Engineer: The target is a SnoaL-like domain-containing protein from Gammaproteobacteria: MSEPVHIDLVEAYICAYNDFDIAAMLALLDQDIIFENESNGEITASAQGKAAFEQLAVKAAAIFESRQQTLTELALEENAATAHIQYQARLAVDLPNGLKAQDTLELEGKTLFRFENNKITYIKDVS

The starting design is a 92-residue minibinder: MEIYTLSEVERALKKLEKKEYPYLNQEVGNRQTVEYVKENGGKITPQEIKNLFFKMYGPSEAMLDMLTDFLIEVEKEKEKDDRRRGRHHHHR

Folding the sequences together gives this model.
Amino acid sequence: MSEPVHIDLVEAYICAYNDFDIAAMLALLDQDIIFENESNGEITASAQGKAAFEQLAVKAAAIFESRQQTLTELALEENAATAHIQYQARLAVDLPNGLKAQDTLELEGKTLFRFENNKITYIKDVS
Amino acid sequence: MEIYTLSEVERALKKLEKKEYPYLNQEVGNRQTVEYVKENGGKITPQEIKNLFFKMYGPSEAMLDMLTDFLIEVEKEKEKDDRRRGRHHHHR
């Protein structure tokens, strides 16, 4: 079974995310990676292909002073994993209307991963 | 802290409908925003808008751009409403 490889991929992805290490994140991905964000059962954001994912990841990293995904549970299937995530972050800049960057953003959610050939082929953030 | 009404939210979203935000599905996101406000008693605060957008779209530059634009526009709509109500009450 490929469970140890898939665990390593998920942990490496989260570690790279937390370190702002875009190159390390990309190294784990298949060329045809599909990314989606789902809210209330609907897809609210998506990107297809490693080039689009890179653009999204670089720009997402730039908006934060700090960010942290904490893996609280990992459920494995043959070609997939569901990571339960506690998310904390601070923005790099203030927002209008009295919103300050120093306020911590906190979210809980899941990240669904799919794997093929020891690469991540699909990432969906679900909240 | 400011409190925005459903009509102010709807007008602000309308003003931004032709602006493009890469990778975001604005049709779905705008509908979820309107439904959130309806379920929240017809009102929403800036902090609630921030938390909603982060949950709804996920963190990205496009999401932050849209959030920023929306916060600015909804405040403009509230200011219009406040001036209209102030002038109306003052004259009556």
């Amino acid at each position: 079974m490929s469970e140890p490889v898939h665990i390593d991929l998920v942990e490496a992805y989260i570690c790279a995310y937390n370190d702002f290490d875009i190159a390390a994140m990309l190294a784990l991905l298949d060329q045809d990676i599909i990314f989606e964000n789902e809210s209330n059962g609907e897809i609210t954001a998506s990107a297809q292909g490693k080039a689009a994912f890179e653009q999204l990841a670089v720009k997402a990293a730039a908006i934060f002073e700090s960010r942290q995904q904490t893996l609280t549970e990992l459920a494995l299937e043959e070609n997939a994993a569901t990571a339960h995530i506690q998310y904390q972050a601070r923005l790099a800049v203030d927002l209008p209307n009295g919103l300050k960057a120093q306020d911590t953003l906190e979210l809980e959610g899941k990240t669904l991963f799919r794997f093929e050939n020891n690469k991540i082929t699909y990432i969906k953030d679900v909240s | 802290m400011e409190i925005y009404t459903l009509s102010e939210v709807e007008r602000a979203l309308k003003k931004l409908e032709k602006k493009e935000y890469p990778y975001l599905n604005q049709e779905v996101g705008n509908r979820q925003t309107v439904e959130y406000v309806k379920e929240n008693g017809g009102k929403i605060t800036p902090q609630e808008i921030k938390n909603l957008f982060f949950k709804m779209y996920g963190p990205s530059e496009a999401m932050l751009d849209m959030l920023t634009d929306f916060l600015i526009e909804v405040e403009k709509e509230k200011e219009k409403d406040d001036r209209r109500r102030g002038r109306h009450h003052h004259h009556r």

How does it sit on the target?

Analyst: All the structures and binding effects here come from computation, not experiment. The binder's Tyr23 and Asn25 pair backbone to backbone with a target strand at Ser46 and Thr44. Its second helix meets target Ser39 and Glu42, while its third and fourth helices and the loop between them cover a hydrophobic patch that includes target Phe64, Leu91, Leu95 and Leu105. This design is the baseline until one with stronger predicted binding replaces it.

Engineer: What happens with glutamine in place of the binder's Glu61?

Analyst: This loop glutamate forms a salt bridge with target Lys59. Predicted binding is about the same, so Glu61 stays. Glutamine rests against Lys59 and Ile63, which suggests the charge pair is dispensable.

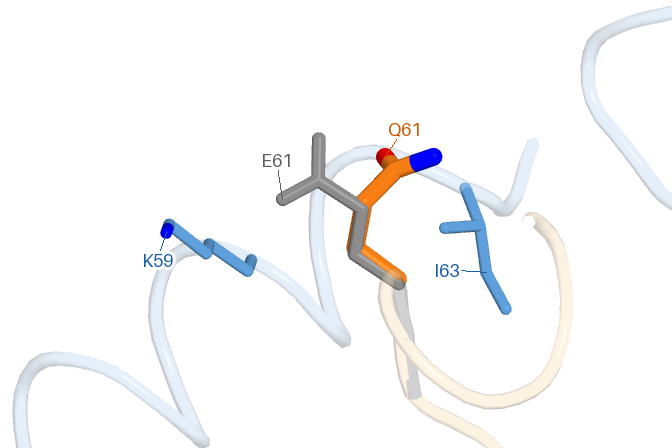
Glutamine in place of Glu61 near target Lys59 and Ile63, with the old side chain gray, the new one orange and target residues blue. Only one of the repeated predictions is pictured each time, with dashes for its possible hydrogen bonds; the text goes by what most predictions agree on, which may be fewer bonds.

Engineer: And methionine in place of Leu24?

Analyst: Leu24, in a loop, only grazes target Thr44 and Ala45. Predicted affinity falls. Methionine settles against Ala45, but binder Gln32 loses its packing against target Ser39, so the longer side chain may disturb the fit nearby.

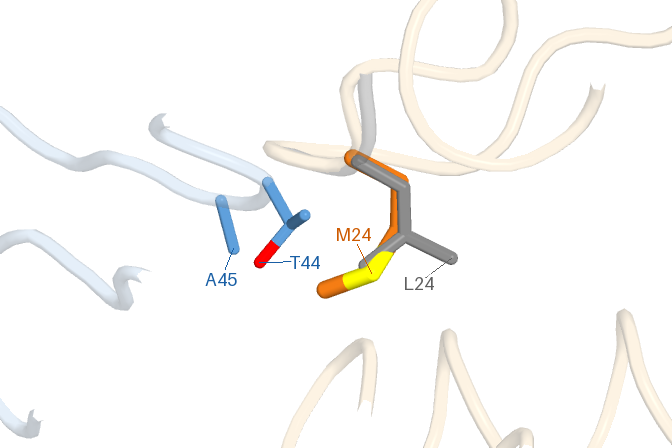
Methionine in place of Leu24, beside target Thr44 and Ala45.

Engineer: What about aspartate in place of Gln47, with phenylalanine in place of Tyr57?

Analyst: Both are in the third helix, Gln47 against target Leu99 and Tyr57 against target Thr44. The pair is predicted to bind worse. Aspartate hardly reaches Leu99, phenylalanine keeps the Thr44 contact, and binder Gln32 again loses its packing with target Ser39. Either change could be responsible.

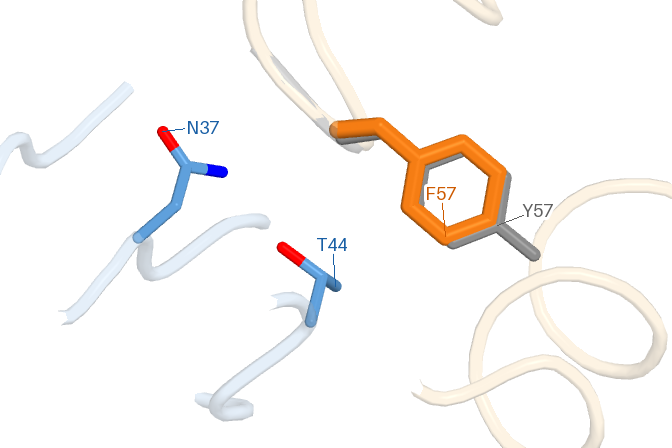
Phenylalanine in place of Tyr57, with target Asn37 and Thr44.

Engineer: Methionine in place of both Tyr23 and Pro46?

Analyst: Besides its backbone pairing, the loop residue Tyr23 contacts target Ala47, Ala52 and Leu56 and hydrogen-bonds to Gln55. Pro46, in the third helix, touches target Asn97 and Leu99. Predicted binding is far weaker. No reliable bound arrangement emerges, so new contacts are unknown. Losing the well-connected tyrosine is a plausible cause, but the proline may matter too.

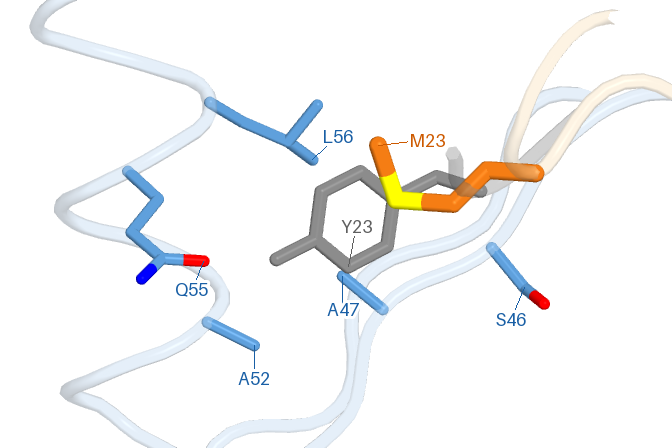
Methionine in place of Tyr23, with target Ser46, Ala47, Ala52, Gln55 and Leu56.

Engineer: How about phenylalanine in place of both Tyr57 and Glu75?

Analyst: Tyr57 leans on target Thr44, and Glu75, in the fourth helix, brushes target Asn97. The combination is predicted to be harmful. Both phenylalanines keep those contacts, leaving the decline unexplained. Phe57 now appears in two setbacks, though never alone.

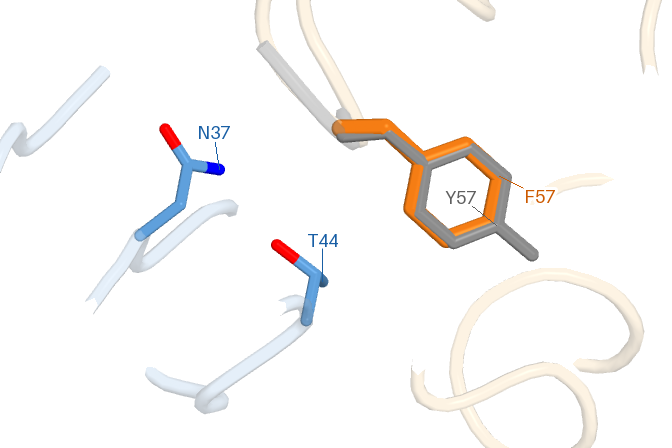
Phenylalanine in place of Tyr57, near target Asn37 and Thr44.

Engineer: What does histidine in place of Leu71 do?

Analyst: This fourth-helix leucine lies against target Pro96, and its backbone hydrogen-bonds to Asn97. The change is predicted to be harmless, but is not kept. Histidine packs against Asn97 instead, and some binder contacts with target Leu99 and Leu91 disappear. This region seems to tolerate some rearrangement.

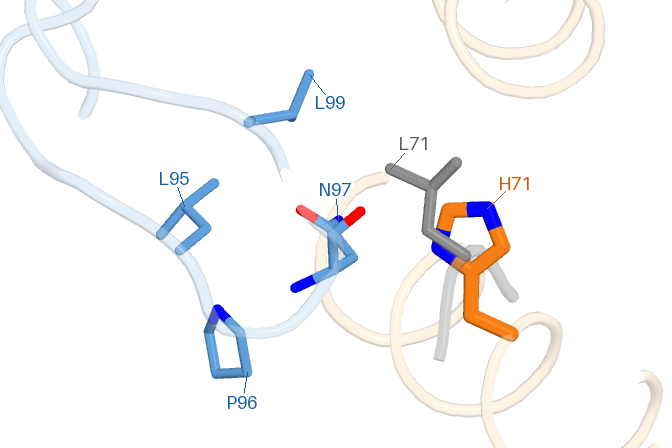
Histidine in place of Leu71, with target Leu95, Pro96, Asn97 and Leu99.

Engineer: And glutamine in place of Asn51?

Analyst: Asn51, in the third helix, scarcely reaches target Leu105. Predicted affinity rises, and Gln51 joins the baseline. It hydrogen-bonds to the backbone of target Glu106 and packs against Leu107. The extra methylene probably brings the same amide group within reach of that strand.

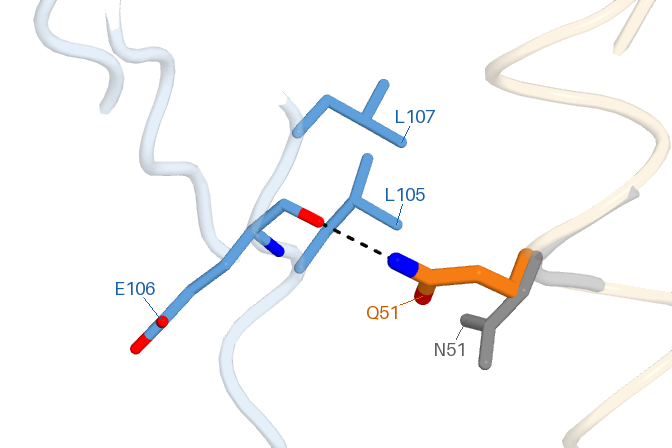
Glutamine in place of Asn51, beside target Leu105, Glu106 and Leu107.

Engineer: Histidine in place of Gln32?

Analyst: From the second helix, Gln32 hydrogen-bonds to target Glu42 and to both the side chain and backbone of Ser39. Predicted binding is weaker than for the new baseline. Histidine keeps Glu42 but loses Ser39, although binder Gln47 and Lys50 gain polar contacts with target Asp103. A rigid ring probably cannot bridge the partners that the flexible glutamine does.

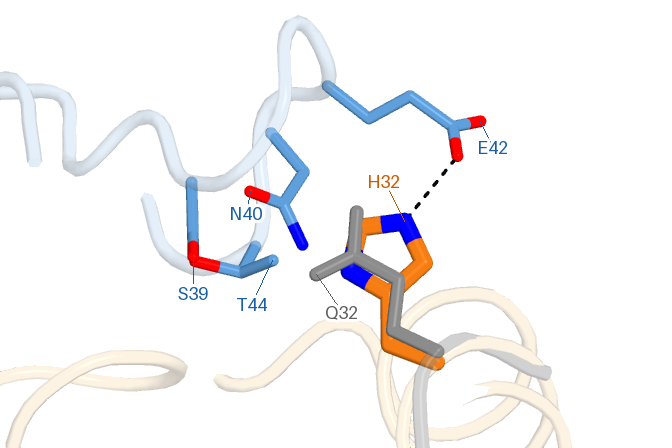
Histidine in place of Gln32, with target Ser39, Asn40, Glu42 and Thr44.

Engineer: What about arginine in place of Gln47 and proline in place of Glu61?

Analyst: Gln47 touches target Leu99, and Glu61 pairs with target Lys59. This design is predicted to bind far worse. Arginine makes a salt bridge with target Asp103, while proline sits against Lys59 and Ala60 without one. Since glutamine is tolerated at 61, proline's backbone restriction is a likelier culprit than lost charge, though arginine may contribute.

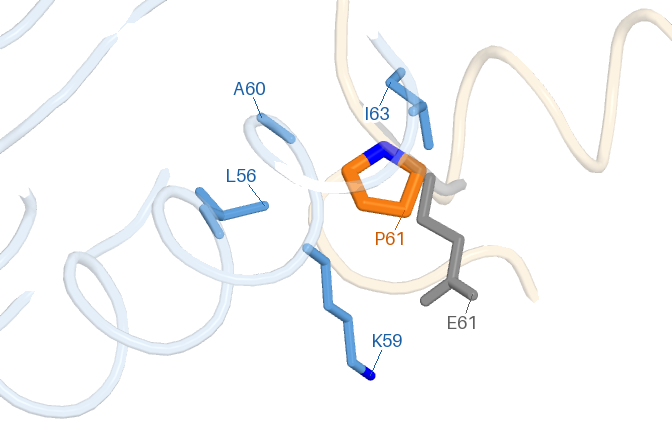
Proline in place of Glu61, with target Leu56, Lys59, Ala60 and Ile63.

Engineer: How does asparagine in place of Arg31 fare?

Analyst: Arg31, in the second helix, forms a salt bridge with target Glu42. Predicted affinity is essentially unchanged, and the baseline keeps arginine. Asparagine makes no lasting target contact, and binder Phe54 trades target Leu91 for Tyr87 and Leu107. This salt bridge also appears optional.

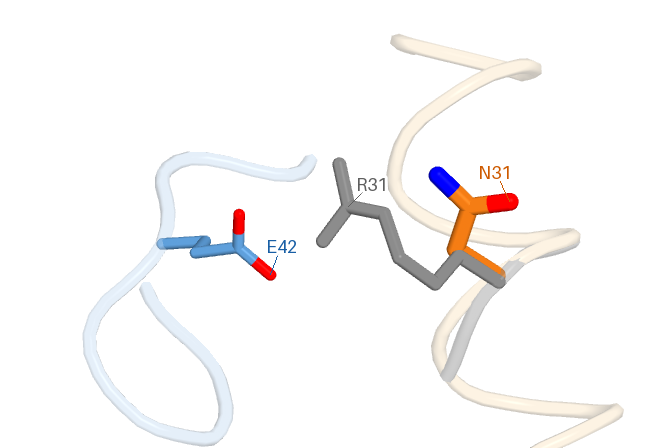
Asparagine in place of Arg31, with target Glu42.

Engineer: And glutamate in place of Arg31?

Analyst: The trial starts from the same salt bridge with target Glu42. Predicted affinity is lower. Two negative charges now sit close together, and binder Gln32 loses its hydrogen bond to Glu42. With neutral asparagine tolerated, repulsion is the likely cause.

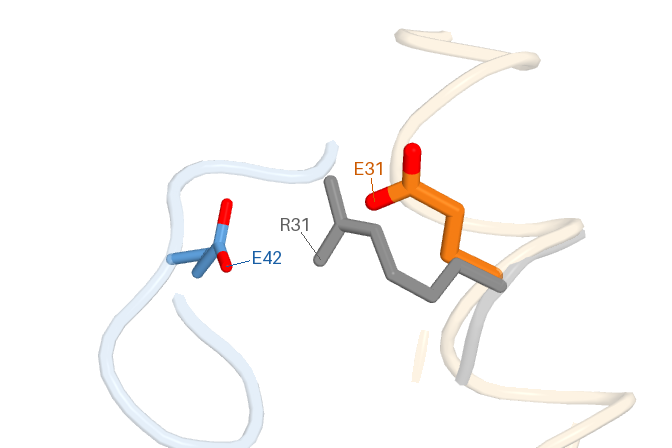
Glutamate in place of Arg31, with target Glu42.

Engineer: Aspartate in place of Leu24, together with serine in place of Lys55?

Analyst: Leu24 skims target Thr44 and Ala45, while Lys55, in the third helix, meets target Ser127 through packing and a backbone hydrogen bond. Predicted affinity falls sharply. Serine bonds to target Asn37 and Ser127, but aspartate finds no stable partner, and binder Tyr23 loses its hydrogen bonds to target Ser46 and Gln55. Loosened strand pairing may explain the drop, though neither change is isolated.

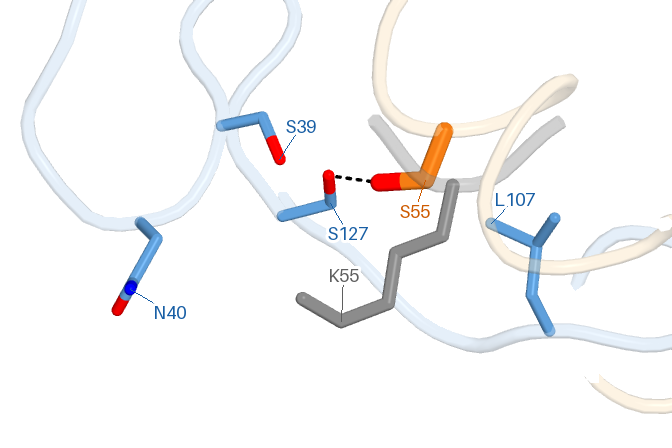
Serine in place of Lys55, with target Ser39, Asn40, Leu107 and Ser127.

Engineer: What happens with glutamate in place of Leu64?

Analyst: This loop leucine nestles among target Ile63, Leu91 and Leu95. The change is predicted to be very harmful. Glutamate retains only Ile63, and binder Gln51 loses its bond to target Glu106. A hydrophobic patch probably offers a carboxylate nothing in return for the water it must shed.

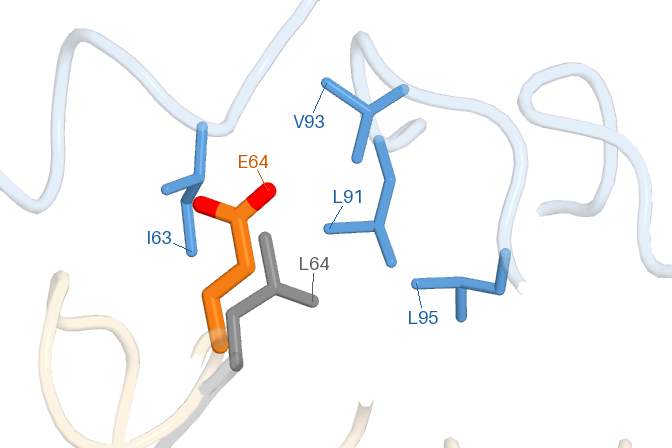
Glutamate in place of Leu64, with target Ile63, Leu91, Val93 and Leu95.

Engineer: Arginine in place of both Gln51 and Met56?

Analyst: Gln51 engages target Glu106 and Leu107. Met56, also in the third helix, touches target Ser39 and bonds through its backbone to Asn37 and Thr44. The design is predicted to bind worse. The arginines preserve those contacts, but binder Gln32 loses hydrogen bonds to target Ser39 and Glu42. The cost may be indirect, and could come from either arginine.

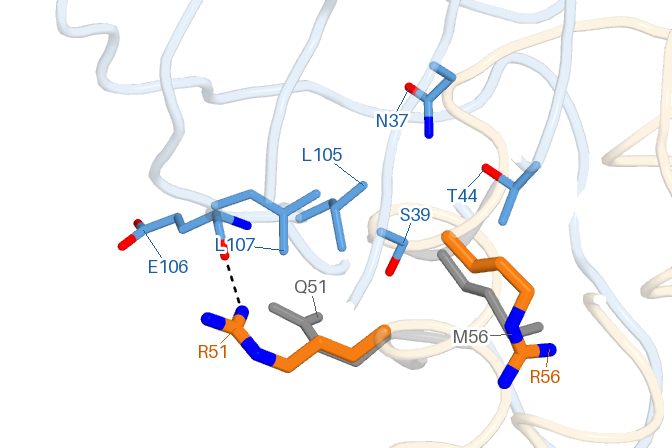
Arginine in place of Gln51 and Met56, with target Asn37, Ser39, Thr44, Leu105, Glu106 and Leu107.

Engineer: How about leucine in place of Gln51, with proline in place of Glu61?

Analyst: Gln51 bonds to the backbone of target Glu106, and Glu61 pairs with target Lys59. Predicted binding is much weaker. Leucine keeps the packing against target Leu107 but not the hydrogen bond, and proline again meets Lys59 and Ala60. Both Pro61 trials fare badly, which casts suspicion on proline without isolating it.

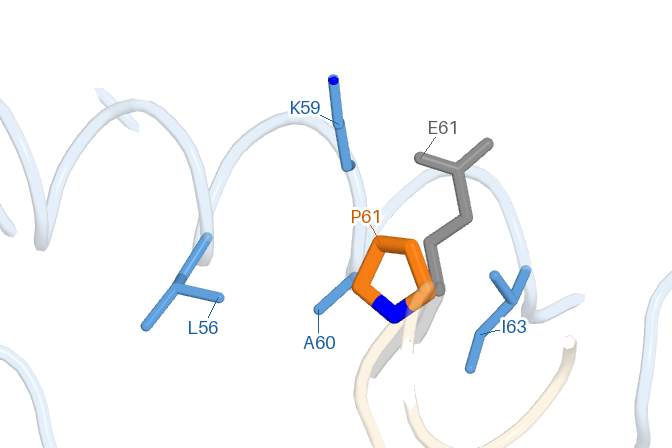
Proline in place of Glu61, near target Leu56, Lys59, Ala60 and Ile63.

Engineer: And tyrosine in place of Gln47?

Analyst: Gln47 rests on target Leu99. Predicted binding is about level, so glutamine stays. Tyrosine only brushes Leu99, and binder Leu71 loses its contact there, suggesting this packing contributes little.

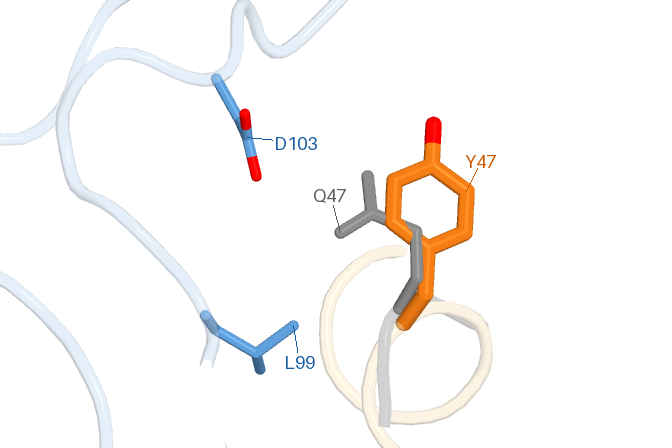
Tyrosine in place of Gln47, with target Leu99 and Asp103.

Engineer: What about threonine in place of Val28 and glutamine in place of Tyr57?

Analyst: Val28, in the second helix, contacts target Glu42, and Tyr57 contacts target Thr44. The pair is predicted to bind better, and both enter the baseline. Threonine still meets Glu42, while glutamine only grazes target Asn37 and Ala45. Binder Asn25 gains a hydrogen bond to the backbone of target Ile43, and binder Lys50 a salt bridge with target Asp103, though some other contacts go. The benefit may come from the binder settling differently.

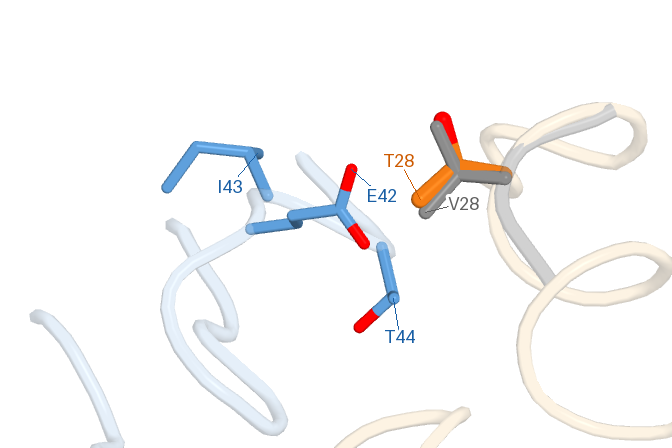
Threonine in place of Val28, beside target Glu42, Ile43 and Thr44.

Engineer: And tyrosine in place of Gln57?

Analyst: Gln57 has just those light contacts with target Asn37 and Ala45. Predicted affinity falls, so glutamine remains. Tyrosine regains target Thr44, but binder Lys50 loses target Asp103, and binder Phe54 loses target Tyr87 and Ala89. With Thr28 held constant, Gln57 itself is predicted to be helpful, perhaps because a bulky ring here hinders the fit elsewhere. Threonine's own contribution is unresolved.

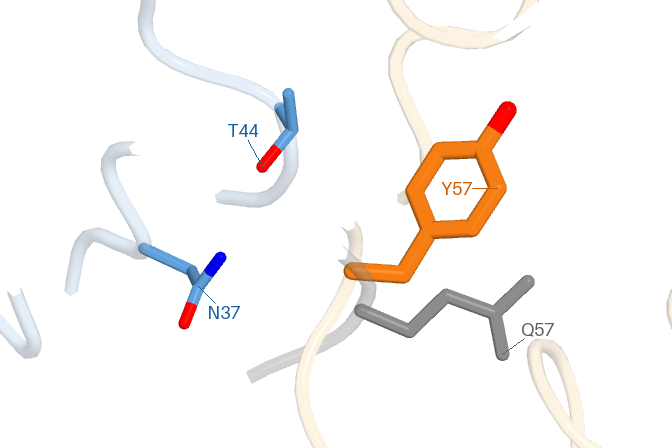
Tyrosine in place of Gln57, with target Asn37 and Thr44.

Engineer: Which design comes out best overall?

Analyst: The one carrying Thr28, Gln51 and Gln57, which has a confidently modelled interface and is predicted to bind far better than the start: MEIYTLSEVERALKKLEKKEYPYLNQETGNRQTVEYVKENGGKITPQEIKQLFFKMQGPSEAMLDMLTDFLIEVEKEKEKDDRRRGRHHHHR

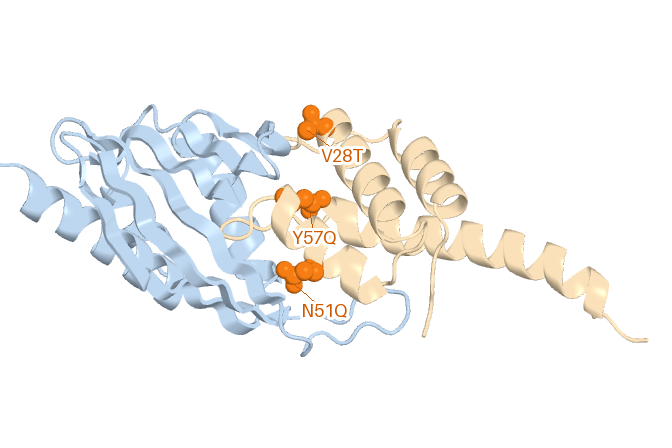
The final complex, with the target pale blue, the binder pale orange and side chains that differ from the start as orange spheres.

Engineer: So what does this target want from a binder?

Analyst: The predictions favor hydrophobic cover around target Ile63, Phe64 and Leu91, with leucine at binder position 64 and, judging from contacts alone, phenylalanine at 54. They also favor hydrogen bonds to the target's strands: backbone pairing from binder Tyr23 and Asn25, glutamine at 32 bridging target Ser39 and Glu42, and glutamine at 51 reaching the backbone of target Glu106. At binder position 57, they prefer glutamine to tyrosine despite its lighter contact.

Binder positions 31, 47, 61 and 71 each tolerate at least one substitute. The predictions argue against negative charge at 31 or 64, histidine at 32 and methionine at 24. Less certainly, because the evidence comes from paired changes, they also disfavor proline at 61 and replacing Tyr23.